A tyrosine on one of the target's helices stands out at this site, which also takes in several arginines and a stretch of strand. The target is a PadR-like family transcriptional regulator from Lactobacillales, and the binder is a helical minibinder of 70 residues. Every structure and outcome here is computed, not measured.

Target sequence: MAIQISSELLEGIVLSVLKNEDLYGYVLTQKVQARFPISESTIYPVLRRLKKNNYLKTYDQPYQGRNRRYYQLTEGGAEHLVKIIDEWTAFSHQVNQALEENR

Starting binder, the first baseline: SKIDQQLNGDPRIKEIYIRKFRAAFDAYDFAAARRLFREYHRENGLEHRDNGTNFMDFLGIFDWWLEENR

A model of the two together, with the target as the first chain:
């Protein structure tokens, strides 16, 4: 694919699936992949960066002899998601106008 | 430990792979981490644990463990 999704948009997609509930890695990955075809290897660096920037938190829940890592949206993460949405809305509008005029 | 819970298997094989995983994480090479996860479980006869659920949980937990042990 010639058009590549940006790092910031991937952050937005990940944050969006956490908007209304905490998710552990498997379910989070499934929900992201239902929206955009990206690998686990692409998703994890995004999670790591979001955690490092305090846009999400983690906690572990024991389950049947192992641990599930849950991801939780923070207040800062919710604000970051709104910013990404606004920036994309403006950018995509400009792109659509430019491309439409060449129909 | 949480790493012992996530990996299982022969302690000698586990020790070798923990060093390989650390190198992959330090390089931000999570595709390599995925391959190492498959190899580890194959060598231990634990192929049924080589799946996306276990891998994603391992990634987060191992990364945390690395931070704690720096």
């Amino acid at each position: 694919m010639a058009i590549q999704i940006s790092s910031e948009l991937l952050e937005g997609i990940v944050l969006s699936v956490l908007k209304n509930e905490d998710l552990y890695g498997y379910v989070l990955t499934q929900k992201v992949q239902a929206r955009f075809p990206i690998s686990e290897s692409t998703i994890y660096p995004v999670l790591r960066r979001l955690k490092k920037n305090n846009y999400l938190k983690t906690y572990d829940q024991p389950y049947q002899g192992r641990n599930r890592r849950y991801y939780q949206l923070t207040e800062g993460g919710a604000e970051h998601l709104v910013k990404i949405i606004d920036e994309w809305t403006a950018f995509s509008h400009q792109v659509n106008q430019a491309l439409e005029e060449n129909r | 430990s949480k790493i012992d819970q996530q990996l299982n298997g022969d302690p000698r094989i586990k020790e070798i792979y923990i060093r390989k995983f650390r190198a992959a994480f330090d390089a931000y090479d999570f595709a390599a981490a995925r391959r190492l996860f498959r190899e580890y479980h194959r060598e231990n006869g634990l192929e049924h644990r080589d799946n996306g659920t276990n891998f994603m949980d391992f990634l987060g937990i191992f990364d945390w463990w690395l931070e704690e042990n720096r």

## Position 64

What's the likely effect of changing Trp64 to Asp in the binder's fourth helix? A large predicted gain in binding. Tryptophan only grazes the target's Lys51 and Arg69, whereas aspartate forms salt bridges with both. A small acid seems to suit this positive patch far better than a bulky ring. The mutation joins the baseline.

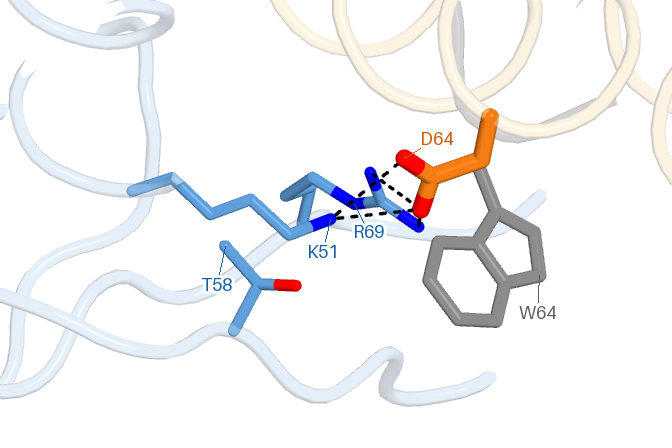
Trp64 to Asp, with the old side chain gray, the new one orange, and target Lys51, Thr58 and Arg69 blue. These views use one predicted model apiece and draw its polar contacts as dashes; the discussion ignores those that don't recur across predictions.

## Positions 2, 53 and 56

Do Lys2 to Tyr, Thr53 to Ile and Met56 to Thr together improve or worsen binding? They worsen it in the prediction and are dropped. Position 2, in the first helix, trades its salt bridge with target Asp60 for contact with Arg66 and Asn67. In the fourth helix, Ile53 still meets target Tyr26, but the shorter Thr56 leaves target Gly25. No single mutation can be blamed.

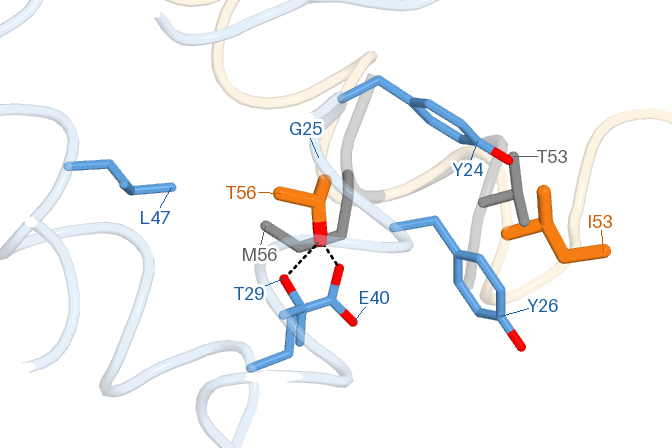
Met56 to Thr and Thr53 to Ile near target Gly25, Tyr26 and Glu40.

## Position 63

Is Asp63 to Leu, in the fourth helix, likely to make the binder stickier? No, it is predicted to be far less sticky, so Asp63 stays. Leucine still rests against the target's Tyr44 and Arg48, but cannot hydrogen-bond to the tyrosine or form a salt bridge with the arginine. Packing alone appears insufficient here.

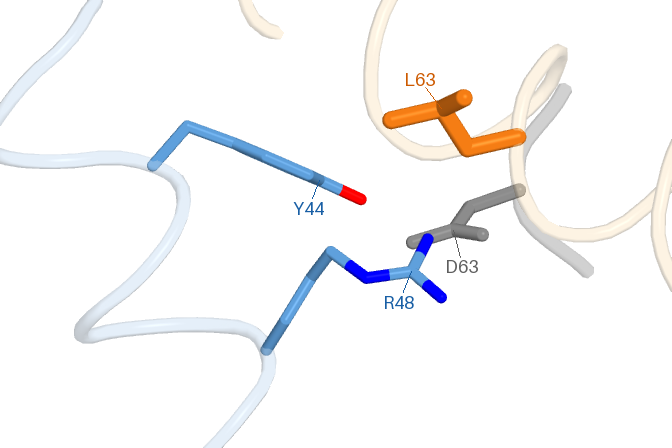
Asp63 to Leu beside target Tyr44 and Arg48.

## Position 6

Would Gln6 to Tyr, in the first helix, leave binding unaffected? Yes, predicted binding is essentially unchanged. Tyrosine keeps the hydrogen bond to the backbone of target Asn67, loses the bond to its side chain, and leans on target Arg66. New contacts from binder Gln5 may compensate. The baseline keeps Gln6.

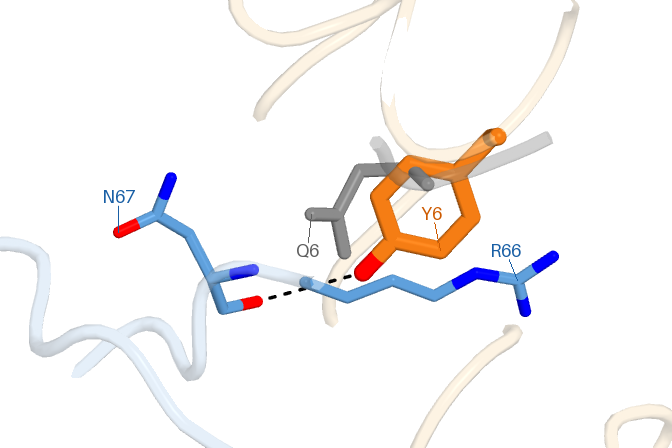
Gln6 to Tyr beside target Arg66 and Asn67.

## Positions 2, 57 and 61

True or false: with Lys2 to Ser, Asp57 to Ser and Ile61 to Thr, the binder falls short of the baseline? True, predicted binding is far weaker, and none is kept. Ser2 loses the salt bridge to target Asp60. In the fourth helix, Ser57 hydrogen-bonds to the target backbone at Asn67 instead of Arg69, and Thr61 withdraws from target Asp60 and Asn67. Their effects cannot be separated.

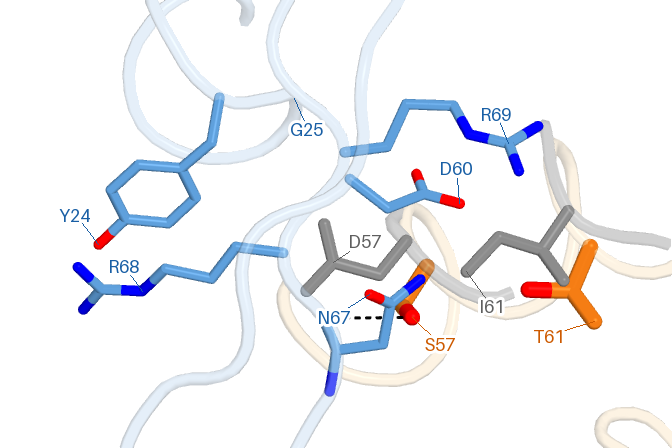
Asp57 to Ser and Ile61 to Thr near target Asp60, Asn67 and Arg69.

## Position 56

What's the likely effect of Met56 to Leu? No real change in predicted binding, so Met56 remains. Leucine keeps touching target Gly25 and exchanges target Glu40 for Tyr44 and Leu47. Either hydrophobic side chain seems to fill this space adequately.

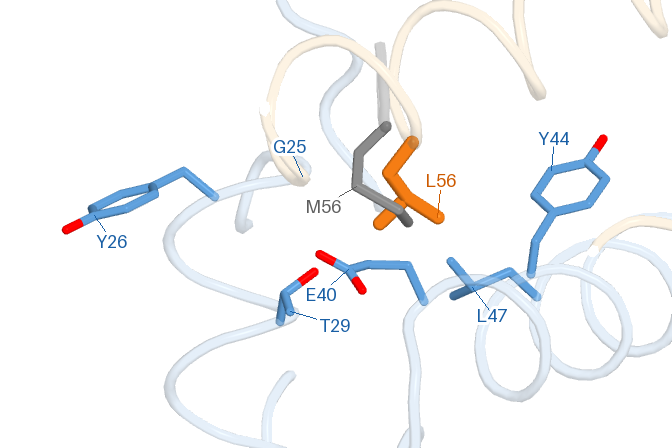
Met56 to Leu among target Gly25, Glu40, Tyr44 and Leu47.

## Position 49

Can you tell whether Arg49 to Leu, in a binder loop, improves or worsens binding? It improves it in the prediction. The arginine holds a positive charge close to target Arg66, and leucine keeps the contact while presumably relieving the repulsion. Binder Gln6, Asn8 and His41 gain hydrogen bonds with Arg66, though binder Asn54 loses its own. Leu49 enters the baseline.

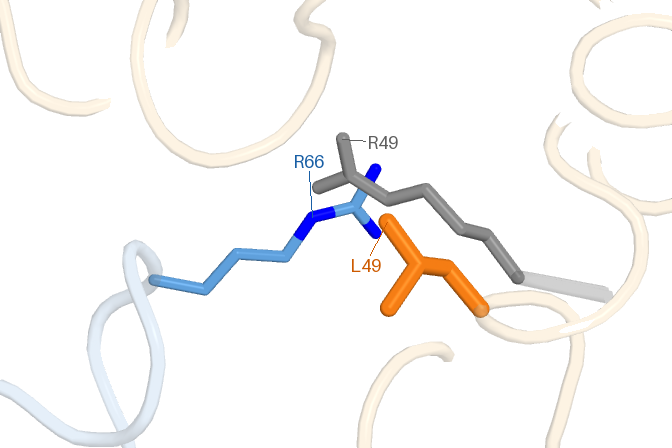
Arg49 to Leu beside target Arg66.

## Position 63 again

Is Asp63 to Pro likely to make the binder stickier? No, it is expected to be less sticky, and aspartate stays. Proline touches target Arg48 but, like leucine, gives up that salt bridge and the hydrogen bond to target Tyr44. It may also strain the helix.

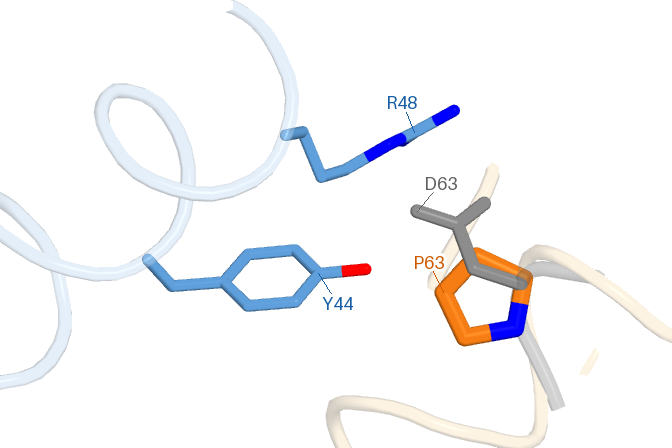
Asp63 to Pro beside target Tyr44 and Arg48.

## Position 59

Is it true that Leu59 to Phe, in the fourth helix, would leave binding unaffected? No, predicted binding drops sharply, so Leu59 stays. Phenylalanine still lies against target Tyr44, but that tyrosine loses its hydrogen bonds with the binder's backbone at 59 and with binder Asp63. The larger ring may disturb their alignment.

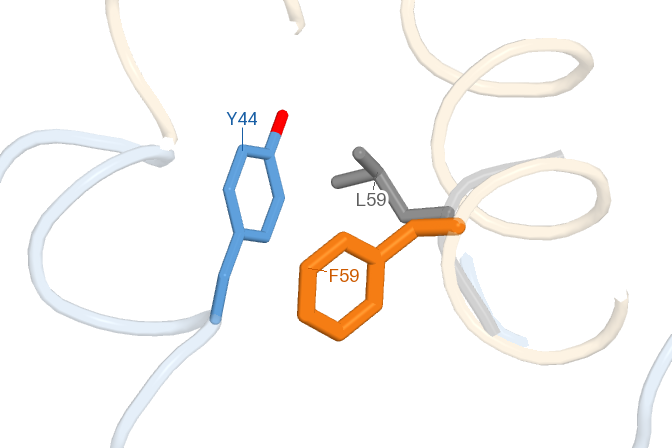
Leu59 to Phe beside target Tyr44.

## Positions 6, 57 and 61

True or false: with Gln6 to Phe, Asp57 to Asn and Ile61 to Tyr, the binder binds less well than the baseline? True, by a wide predicted margin, and the set is discarded. Asn57 keeps the hydrogen bond to the backbone of target Arg69, and Tyr61 adds one to target Asp60. Phe6, however, loses glutamine's bonds to target Arg66 and Asn67, a plausible cause that this trial does not isolate.

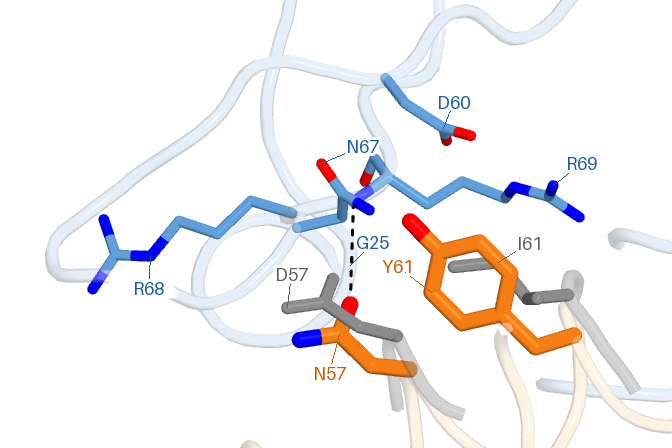
Ile61 to Tyr and Asp57 to Asn near target Asp60, Asn67 and Arg69.

## Positions 2, 49 and 64

What's the likely effect of Lys2 to Tyr, Leu49 to Glu and Asp64 to Trp? A large loss in predicted binding, so the baseline stands. Tyr2 replaces a salt bridge with hydrogen bonds to target Asp60 and Asn67, and Glu49 pairs with target Arg66. Trp64 forfeits the salt bridges to target Lys51 and Arg69, which the first trial suggests is the main cost.

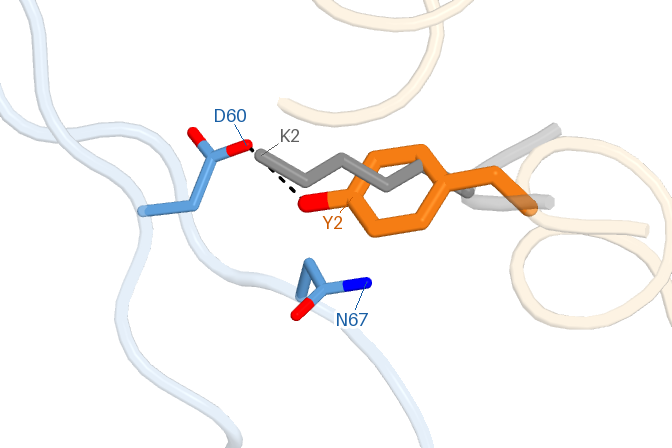
Lys2 to Tyr beside target Asp60 and Asn67.

## Position 6 again

Does Gln6 to Tyr improve or worsen binding now that the baseline carries Leu49? It worsens it in the prediction, and Gln6 stays. Tyrosine touches target Arg66 but this time keeps none of glutamine's hydrogen bonds, and binder Asn8 and His41 lose theirs to Arg66. A once neutral mutation can apparently become costly when its surroundings change.

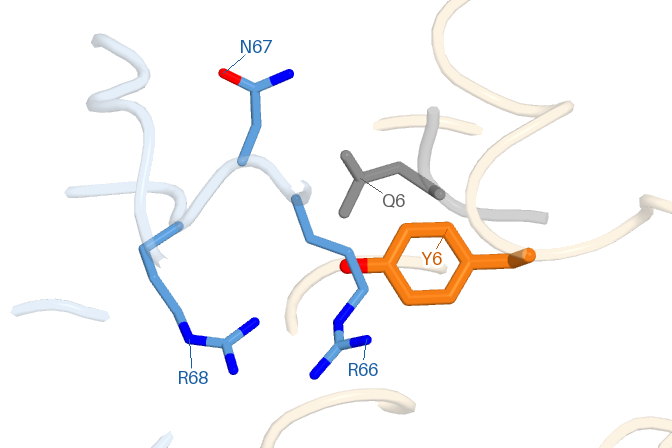
Gln6 to Tyr near target Arg66, Asn67 and Arg68.

## Positions 28, 53 and 57

Are Tyr28 to Glu, Thr53 to Asp and Asp57 to Gly likely to make the binder stickier? Yes, it is predicted to be stickier, and all three join the baseline. In a loop, Glu28 forms a salt bridge with target Arg48, which tyrosine only brushes. Asp53 stays against target Tyr26 and pairs with target Arg68, while Gly57 gives up the hydrogen bond to target Arg69. The new charge pairs probably outweigh that loss, though the credit belongs to the set.

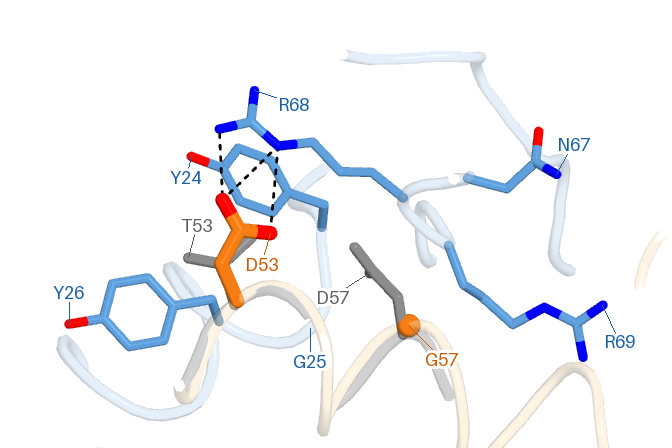
Thr53 to Asp and Asp57 to Gly near target Tyr26, Arg68 and Arg69.

## Positions 5, 25 and 30

Would Gln5 to Met, Phe25 to Leu and Phe30 to Arg, spread over the first three helices, leave binding unaffected? No, computed binding falls steeply, and none is kept. Met5 swaps a hydrogen bond to target Asn67 for other contacts nearby, and Leu25 loses a faint touch on target Arg48. Arg30 lacks phenylalanine's contact with target Pro45 and Arg48, and binder Glu28 loses its salt bridge. The cost may be shared.

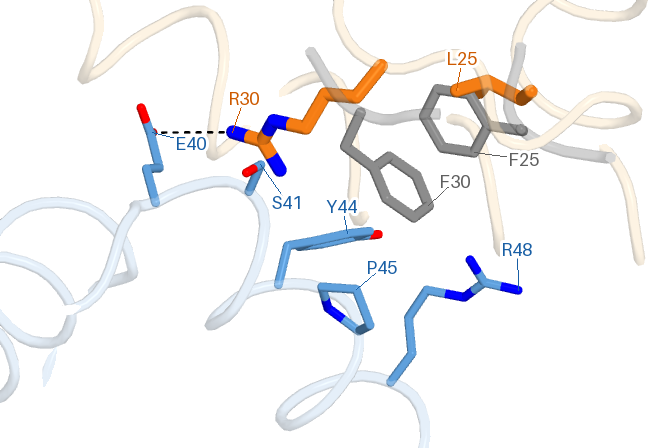
Phe30 to Arg and Phe25 to Leu near target Tyr44, Pro45 and Arg48.

## Positions 5, 30 and 61

True or false: with Gln5 to Met, Phe30 to Met and Ile61 to Leu, the binder no longer matches the baseline? True, it is predicted to bind less well, so the baseline holds. Met5 has no lasting contact, Met30 misses target Arg48, and Leu61 misses target Asp60. Any of these losses could contribute.

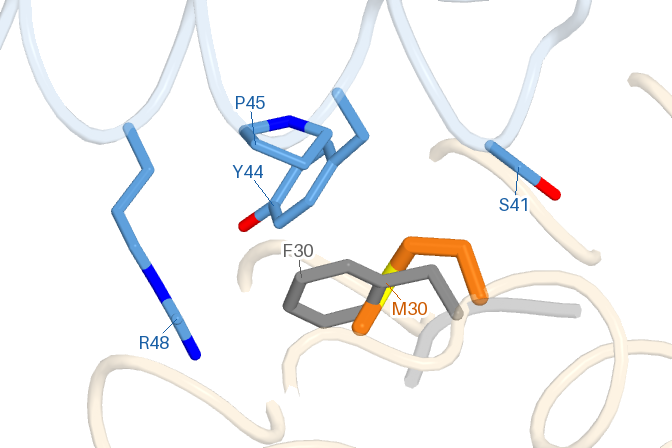
Phe30 to Met among target Ser41, Tyr44, Pro45 and Arg48.

## Position 30

What's the likely effect of Phe30 to Arg alone? A loss in predicted binding, so Phe30 stays. Its ring covers the target's Ser41, Tyr44, Pro45 and Arg48. Arginine rests only on Tyr44 and brings a positive charge near Arg48, probably adding repulsion to a poorer fit.

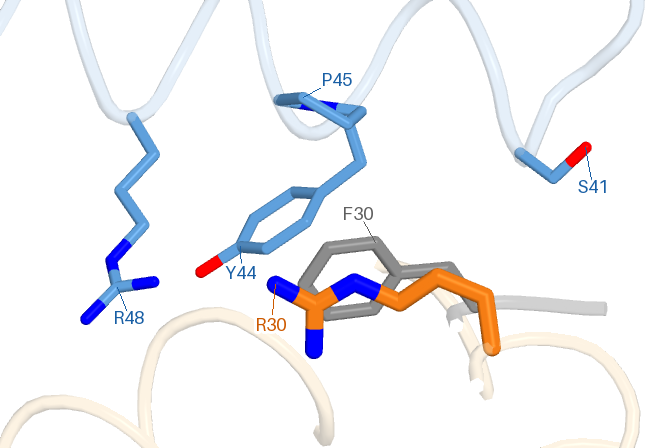
Phe30 to Arg among target Ser41, Tyr44, Pro45 and Arg48.

## Leucine at position 6

Can you tell whether Gln6 to Leu improves or worsens binding? It worsens it in the prediction and is not kept. Leucine is similar in size but only skims target Arg66, and the hydrogen bonds to target Arg66 and Asn67 disappear. Glutamine's polar amide seems to be what matters.

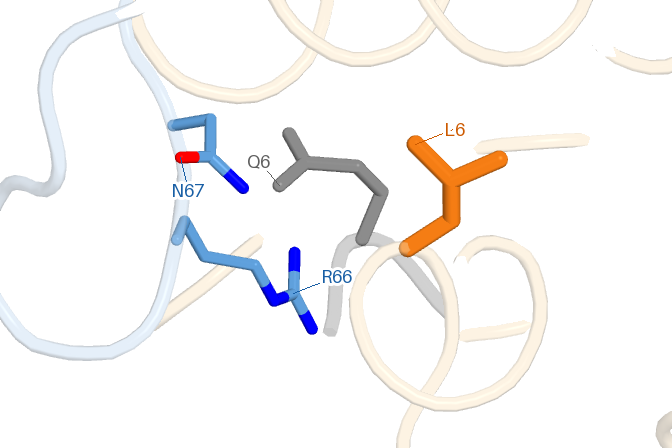
Gln6 to Leu beside target Arg66 and Asn67.

## What the target wants

The best design carries Tyr28 to Glu, Arg49 to Leu, Thr53 to Asp, Asp57 to Gly and Trp64 to Asp. It is predicted to bind far better than the start, with a confidently modelled interface.

Final binder: SKIDQQLNGDPRIKEIYIRKFRAAFDAEDFAAARRLFREYHRENGLEHLDNGDNFMGFLGIFDDWLEENR

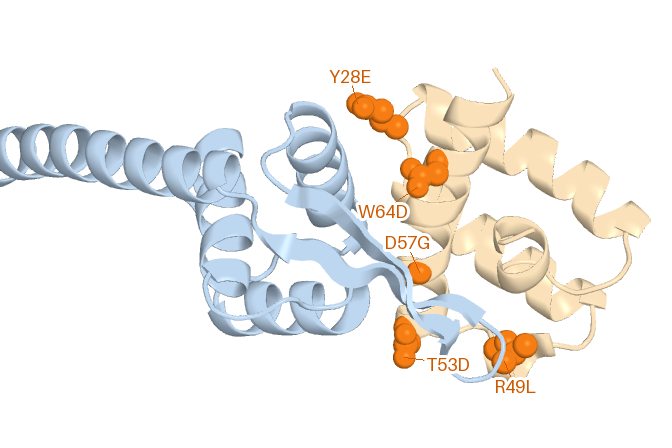
The final complex, with the target pale blue, the binder pale orange and the mutated side chains as orange spheres.

The predictions favor acids facing the target's positive charges: binder Asp64 at Lys51 and Arg69, and binder Asp63 at Arg48 and Tyr44. Binder Glu28 and Asp53 fit this pattern, though they are tested only together with Gly57. Beside target Arg66, they favor uncharged leucine over arginine at binder position 49.

Around target Tyr44, they favor phenylalanine at binder position 30, leucine at 59, and either methionine or leucine at 56. Along the target's strand, they favor a hydrogen-bonding glutamine at binder position 6. The binder's Lys2, Gln5 and Ile61 look worth keeping, but only combined mutations support that.

The predictions argue against positive charges near the target's arginines, nonpolar replacements at binder positions 6 and 63, and bulky rings at 6, 59 and 64.